The target was a PqqD family protein from Polaribacter, or possibly one domain of it: MKFFINQHIISSPYSNELMIYDSLLNKYYLIKGNGKEIFTLINEGKSVNEICSSISDLYGNDLIIQKEVMKFIYSMEEKKIIKRE

The starting binder was a nanobody (VHH): QVQLVESGGGLVQAGGSLTLSCVASGRTFGLFVMGWFRQAPGKEREFVAAIFVRYDSTNYADSVKGRFTISRDDAKNTVYLQMNSLKPEETAVYYCAAEEPDSESSSVLSFDYWGQGTQVTVSS

This is the structural model for those sequences.
């Protein structure tokens, strides 16, 4: 399963974080920590399973890490920052 | 409020196969992840397998990879655990569990909802 970033979403670096601007809703979001890496992998066209594998390779506890990755993806989908292909 | 009911447990010979079912009822539309745990006598409950119901993504304990398969039937709100090549040490009570996306749980063993369990006995 893959997602893509919606066209009305503008991202820019902000310190060690990522600023997201939704140009349709005129809303700003700040993405911190591992969420920045997850967003980058989505933007590179990685699948959900590839994202989970990449993050799990760094931290070693597959279920806990996978739950956190999926909660982040769920949040971004609910905010319409990303959309299913 | 979600209720989980397991079925399909029983007695099976070592090397045999068994399929467990978990039917979810209640406010199931918000479920985020469903999974299976097991607890052998005198041991702590351990993770077996999970499926992230919105993302077609799965996770397995190392001890069961390649032998167990978790799957879901969306129309029936049911999750299955296909267990192949069963070993006597896999004798345990198997529990279904589920979690909502907004859960405050931060542990692999901490899910919001649990079933009553189904006994699986693997004879040598």

Residues are numbered sequentially along each chain, without an antibody numbering scheme. All structures here were computer models, and the effects on binding were predicted by assessing those modelled interfaces, not measured.

The site was mostly helical, with the target's Leu63, Met70 and Tyr74 offering hydrophobic surface among the polar Gln66, Lys67, Lys71 and Glu77. Its Met1, Phe3 and Arg84 lay along one edge. The nanobody covered this face with CDR2 and CDR3, helped by Phe32 from CDR1 and Phe47 from the framework.

## Round 1: E99Y

Relative to the starting design, E99Y was predicted to strongly disfavor complex formation. The binder's Glu99, in CDR3, had formed salt bridges with the target's Lys67 and Lys71. The variant could not be placed reliably on the target, so its contacts were unknown, but a neutral, bulky ring is presumably a poor substitute for a carboxylate between lysines. Glu99 stayed.

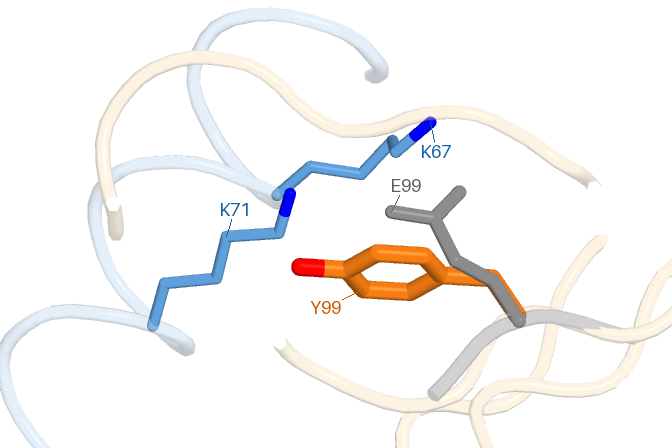
E99Y laid onto the earlier design's pose near the target's Lys67 and Lys71, with the old side chain gray, the new one orange and target residues blue. Here and below, any dashes link polar atoms that lie close in one sampled model; the text follows the consensus of the predictions, so the two can differ.

## Round 2: R54S

The R54S variant, also built from the starting design, was predicted to be much the weaker binder. In CDR2, Arg54 had rested against the target's Tyr74, paired with its Glu78 and made a backbone hydrogen bond to its Arg84, at the price of bringing like charges together. Serine would relieve that repulsion but is too short to replace the side-chain contacts. With no dependable model of the complex, the cause remained uncertain, and the edit was dropped.

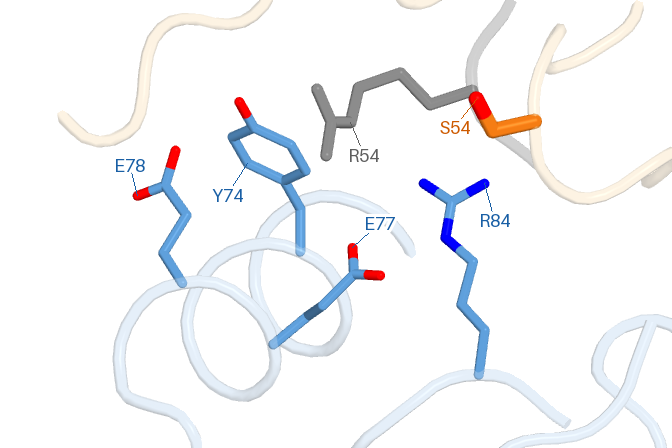
R54S with the target's Tyr74, Glu77, Glu78 and Arg84.

## Round 3: R54K

In the R54K variant, predicted recognition of the target was poorer than in the starting design. Lysine preserved the charge and much of the reach of the binder's arginine, and the setback was smaller than with serine, yet no convincing binding mode emerged. Positive charge near the target's Glu78 was apparently not sufficient, and the starting design stood.

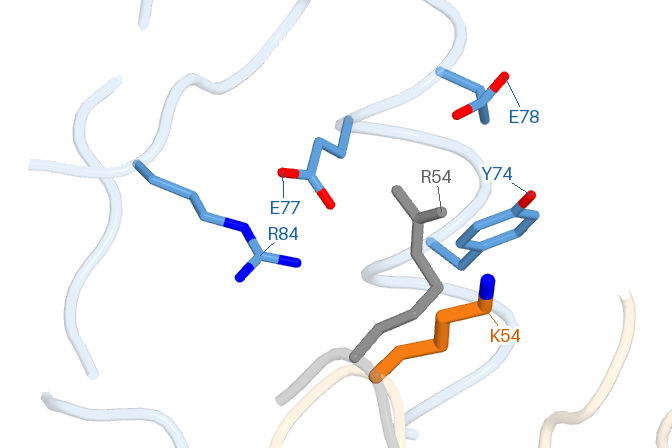
R54K with the target's Tyr74, Glu77, Glu78 and Arg84.

## Round 4: P101V

Incorporating P101V was predicted to boost affinity. The binder's Pro101, in CDR3, had lain against the target's Tyr74, and valine did the same, so the contacts did not explain the gain. Valine may have fitted the aromatic ring better, or removing proline's backbone constraint may have let the loop settle. This variant became the best design so far.

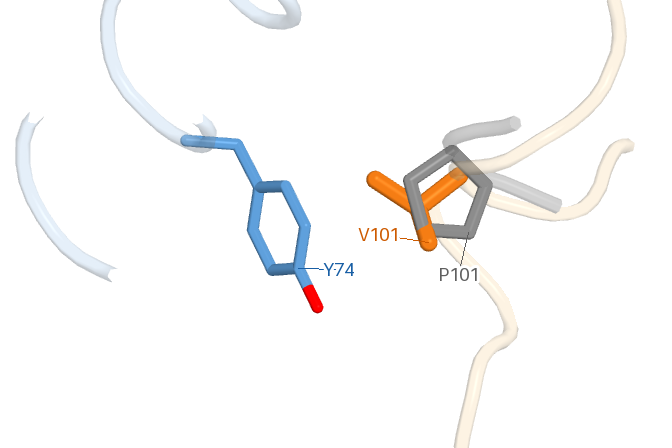
P101V beside the target's Tyr74.

## Round 5: Y55D/S107Y

Against the best design so far, Y55D/S107Y seemed in the models to disfavor complex formation heavily. Tyr55 in CDR2 had touched the target's Met1, Phe3, Met70, Ile73 and Tyr74, while hydrogen bonding to Glu77 and the Tyr74 backbone. Ser107 in CDR3 had made a backbone hydrogen bond to the target's Lys67.

Aspartate would put a charge in a largely hydrophobic patch beside an acidic residue, and tyrosine at 107 might crowd the helix. The variant had no trustworthy pose, either edit could have been responsible, and neither was kept.

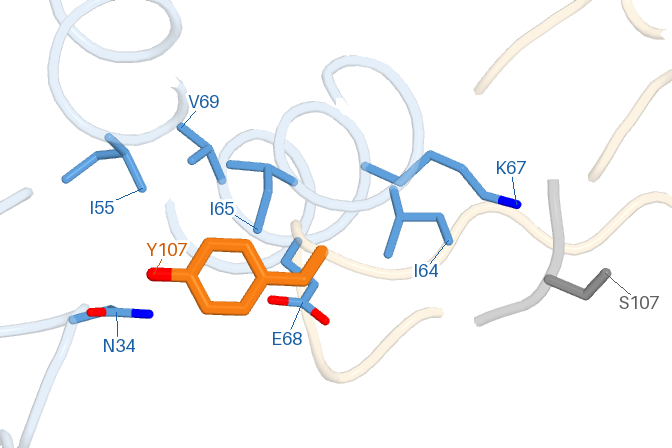
S107Y laid onto the earlier design's pose, near target residues including Ile64, Lys67 and Glu68.

## Round 6: V108L

The V108L variant was computed to be a far weaker binder than the best design so far. Val108 in CDR3 had sat against the target's Leu63 and Ile64. Leucine looks a natural partner for these, but the complex could no longer be modelled with confidence. Its branch lies farther from the backbone than valine's and may have fitted badly here. Valine stayed.

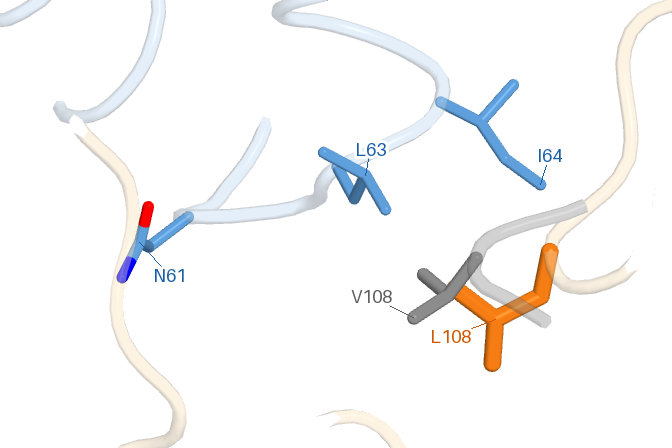
V108L with the target's Asn61, Leu63 and Ile64.

## Round 7: R54G/S110N

With R54G/S110N, predicted recognition improved over the best design so far. By this stage the binder's Arg54 showed no salt bridge, only packing on the target's Tyr74 and the backbone hydrogen bond to Arg84. Glycine gave up the packing and retained the bond. In CDR3, Asn110 only grazed the target's Lys67, as serine had. The binder's Asp56 gained a hydrogen bond to the backbone of the target's Met1, while its Tyr55 lost contact with Ile73 and the bond to the Tyr74 backbone.

Since serine and lysine had both fared badly at 54, glycine may have allowed a backbone shape that they could not. Its effect was never separated from that of S110N, however, and both edits were carried forward.

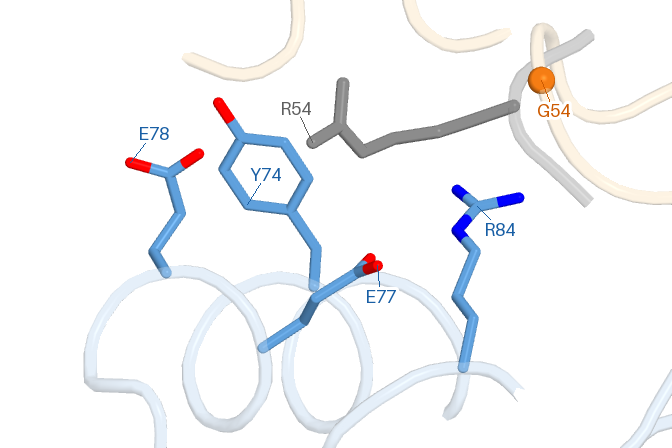
R54G with the target's Tyr74, Glu77, Glu78 and Arg84.

## Round 8: Y55V/V101Y

Adding Y55V/V101Y to this new best design was expected to reduce affinity. The binder's Val55 still found hydrophobic partners in the target's Met1, Val48, Met70 and Tyr74, but lost Phe3 and could not hydrogen bond to Glu77. Its Tyr101 extended beyond the target's Tyr74 to Lys71 and Glu78.

Elsewhere, the binder's Val53 and Ser105 gained backbone hydrogen bonds, while Asp56 lost its bond to the target's Met1 and Ser57 slipped off Met70. The new contacts apparently did not repay the losses, and the pair was discarded.

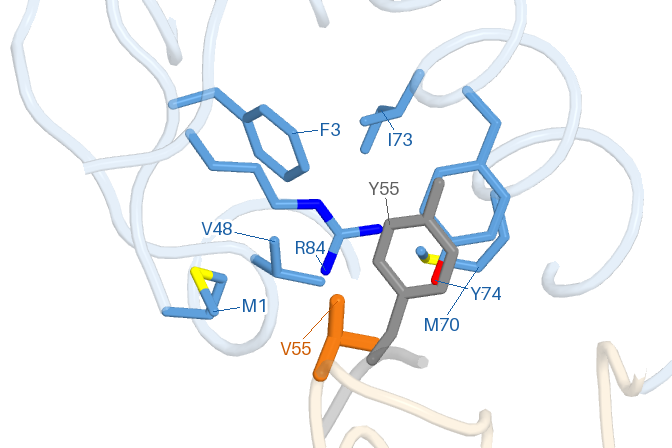
Y55V with target residues including Met1, Phe3, Val48, Met70 and Tyr74.

## Round 9: N59L

Relative to the best design so far, N59L appeared to leave predicted complex formation essentially unaffected. Asn59 in CDR2 had hydrogen bonded to the target's Asn61 and Gln66 and lain against Leu63 and Gln66. Leucine kept only the packing, and the binder's Phe52 lost touch with Leu63. A more hydrophobic contact may have offset the missing bonds, which at an exposed site compete with water anyway. Asn59 was retained.

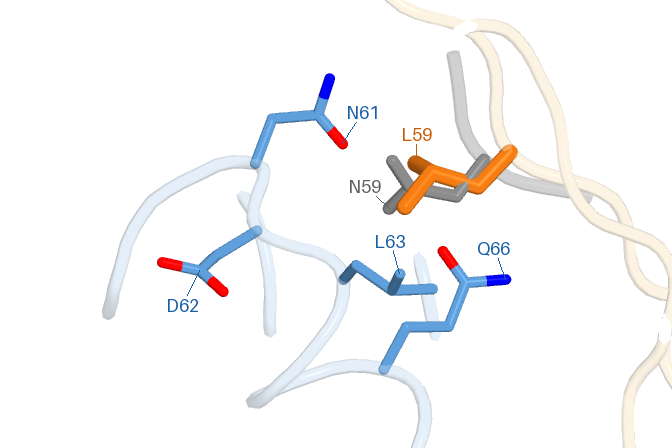
N59L with the target's Asn61, Asp62, Leu63 and Gln66.

## Round 10: Y55L/S107V

The Y55L/S107V variant was predicted to bind much more weakly than the best design so far. Leucine could offer hydrophobic surface to the target's Met1, Phe3 and Met70, but had neither tyrosine's flat ring nor its hydroxyl for Glu77. The binder's Ser107 had only brushed the target's Ile64 and Lys67, though valine could still have disturbed the loop. No reliable pose was available to separate these possibilities, and both edits were dropped.

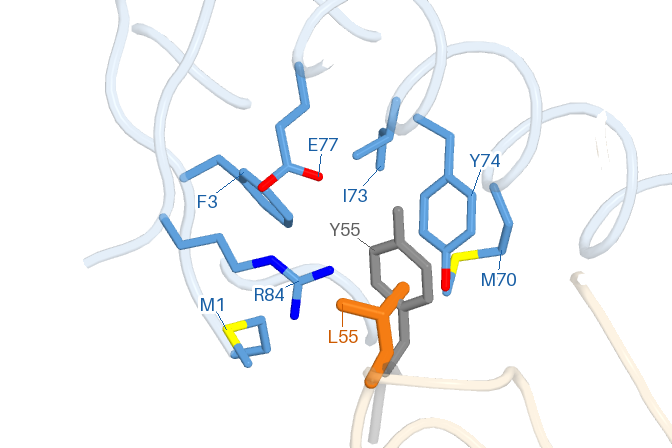
Y55L with target residues including Met1, Phe3, Met70 and Glu77.

## Round 11: T58H/V108K

In the T58H/V108K variant, modelled recognition was better than in the best design so far. His58 in CDR2 kept threonine's backbone hydrogen bond to the target's Gln66. The binder's Lys108 stayed against the target's Ile64 but left Leu63, as did its Phe52. Meanwhile the binder's framework Asp62 gained a hydrogen bond to the target's Asn61.

Lysine's flexible, unbranched chain may have lain along Ile64 with its charge in solvent, fitting where leucine had not. Neither edit could be credited alone, and both were carried forward.

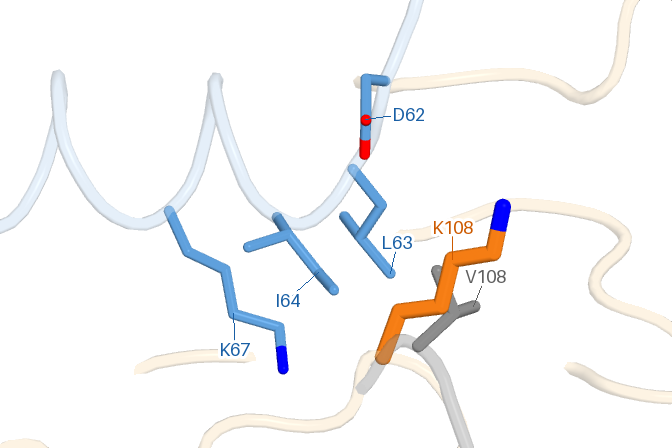
V108K with the target's Asp62, Leu63, Ile64 and Lys67.

## Round 12: H58T/V101K

Incorporating H58T/V101K was predicted to make no real difference to affinity. The binder's residue 58 still bonded to the target's Gln66 through its backbone, and Lys101 took over valine's contact with the target's Tyr74, presumably using its aliphatic stem. This hinted that histidine was dispensable, although opposing effects could have cancelled. The best design so far was unchanged.

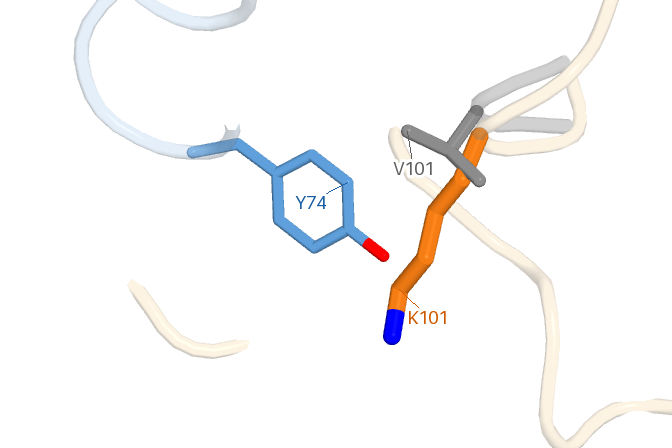
V101K beside the target's Tyr74.

## Round 13: S57V/K108V

Compared with the best design so far, S57V/K108V was computed to disfavor complex formation. In CDR2, Val57 touched the target's Val48, Gln66 and Met70 but lacked serine's hydrogen bond to Gln66. The binder's Val108 exchanged packing on the target's Ile64 for a backbone hydrogen bond to Lys67.

CDR1 also shifted, with Phe32 leaving the target's Met70, Lys71 and Tyr74, and Leu31 taking over at Met70 and Tyr74. Losing the serine hydroxyl or that aromatic contact could have contributed, and neither edit was kept.

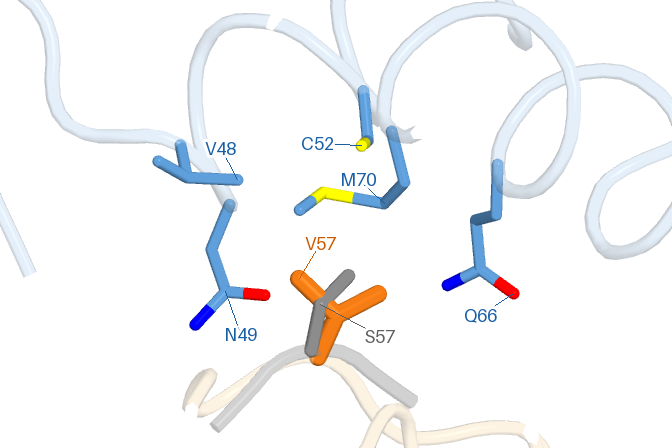
S57V with the target's Val48, Asn49, Cys52, Gln66 and Met70.

## Round 14: D56L/H58R

The D56L/H58R variant was predicted to be a weaker binder than the best design so far. Asp56 in CDR2 now only skimmed the target's Met1 and Asn49, and leucine just reached Asn49. The binder's Arg58 preserved the backbone bond to the target's Gln66, and its Ser107 gained one to Lys67. These contacts did not account for the decline, though the added positive charge may have been unwelcome on a face bearing lysines. The pair was set aside.

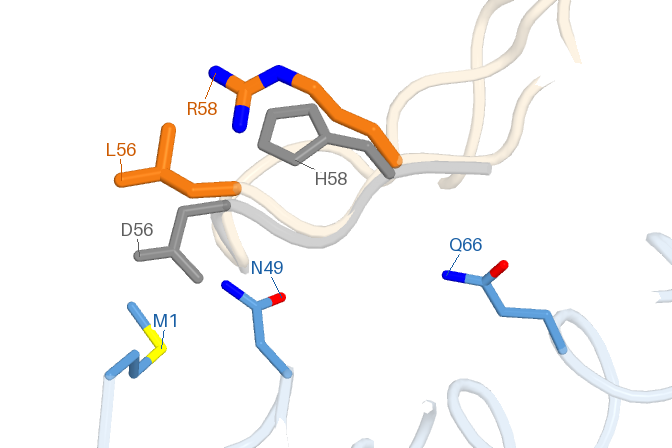
D56L/H58R with the target's Met1, Asn49 and Gln66.

## Round 15: Y55R/S103N

With Y55R/S103N, predicted recognition was far poorer than in the best design so far. The binder's Tyr55 had nestled against the target's Phe3, Met70 and Tyr74 and bonded to Glu77, while Ser103 in CDR3 made a backbone hydrogen bond to the target's Lys71. Arginine might in principle pair with Glu77, but would bring charge into the hydrophobic patch and close to the target's Arg84. No credible pose emerged, the asparagine's share was unknown, and both edits were dropped.

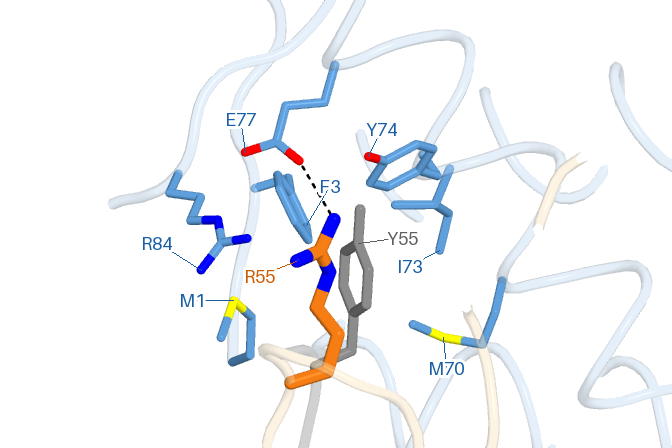
Y55R with target residues including Phe3, Met70, Tyr74, Glu77 and Arg84.

## Round 16: D56G

Introducing D56G into the best design so far was predicted to reduce affinity sharply. The binder's Asp56 had made only glancing contact with the target's Met1 and Asn49, which could hardly explain why the variant had no well-defined pose. Aspartate may have supported the CDR2 turn, and another glycine so near Gly54 could have left the loop too flexible. Asp56 stayed.

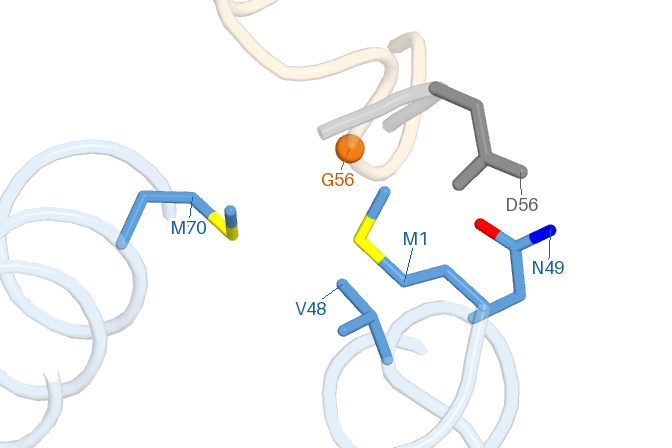
D56G laid onto the earlier design's pose, with the target's Met1, Val48, Asn49 and Met70.

## Round 17: H58L/V101M

Relative to the best design so far, H58L/V101M seemed by prediction to disfavor complex formation. The binder's Leu58 kept the backbone bond to the target's Gln66, and its Met101 still lay against Tyr74. The losses came nearby, where the binder's Phe32 left the target's Tyr74, and its Asn59 and Tyr60 lost their hydrogen bonds to the target's Asn61. A small shift in seating may have been responsible, and neither edit was adopted.

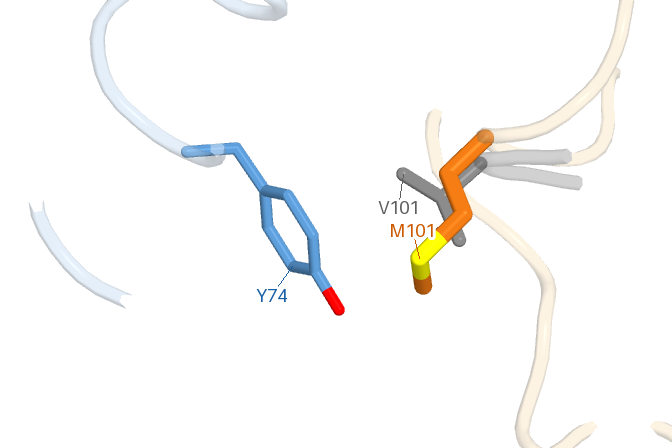
V101M beside the target's Tyr74.

## What this target wants

The best design overall came from round 11 and carried R54G/T58H/P101V/V108K/S110N: QVQLVESGGGLVQAGGSLTLSCVASGRTFGLFVMGWFRQAPGKEREFVAAIFVGYDSHNYADSVKGRFTISRDDAKNTVYLQMNSLKPEETAVYYCAAEEVDSESSSKLNFDYWGQGTQVTVSS

It was predicted to bind far better than the starting design, although confidence in its modelled interface was only moderate.

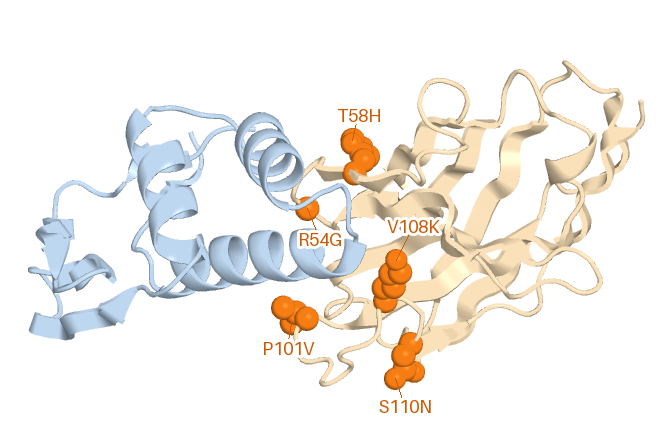
The whole final complex, with the target pale blue, the binder pale orange and side chains that differ from the start shown as orange spheres.

The predictions favored a binder that covered the target's Met70 and Tyr74 with aromatic side chains, supplied here by Phe32, Phe52 and Tyr55, and met its Leu63 with Phe47 and Phe111. Tyrosine suited position 55 because it could both fill the hydrophobic patch and reach the target's Glu77. Every variant replacing it fared worse, though each carried a second edit. Around this core, the models favored an acidic residue at binder position 99 for the target's Lys67 and Lys71, and probably a small hydrogen-bonding residue at 57 for its Gln66.

Valine was preferred to proline at binder position 101, against the target's Tyr74. Glycine at 54 and lysine at 108 also belonged to improved designs, each with a partner edit. Position 59 accepted asparagine or leucine, and 58 bonded through its backbone with every side chain tried. The predictions argued against serine or lysine at 54, glycine at 56, tyrosine at 99 and leucine at 108, so neither a conservative substitution nor a lightly contacting position could be assumed safe.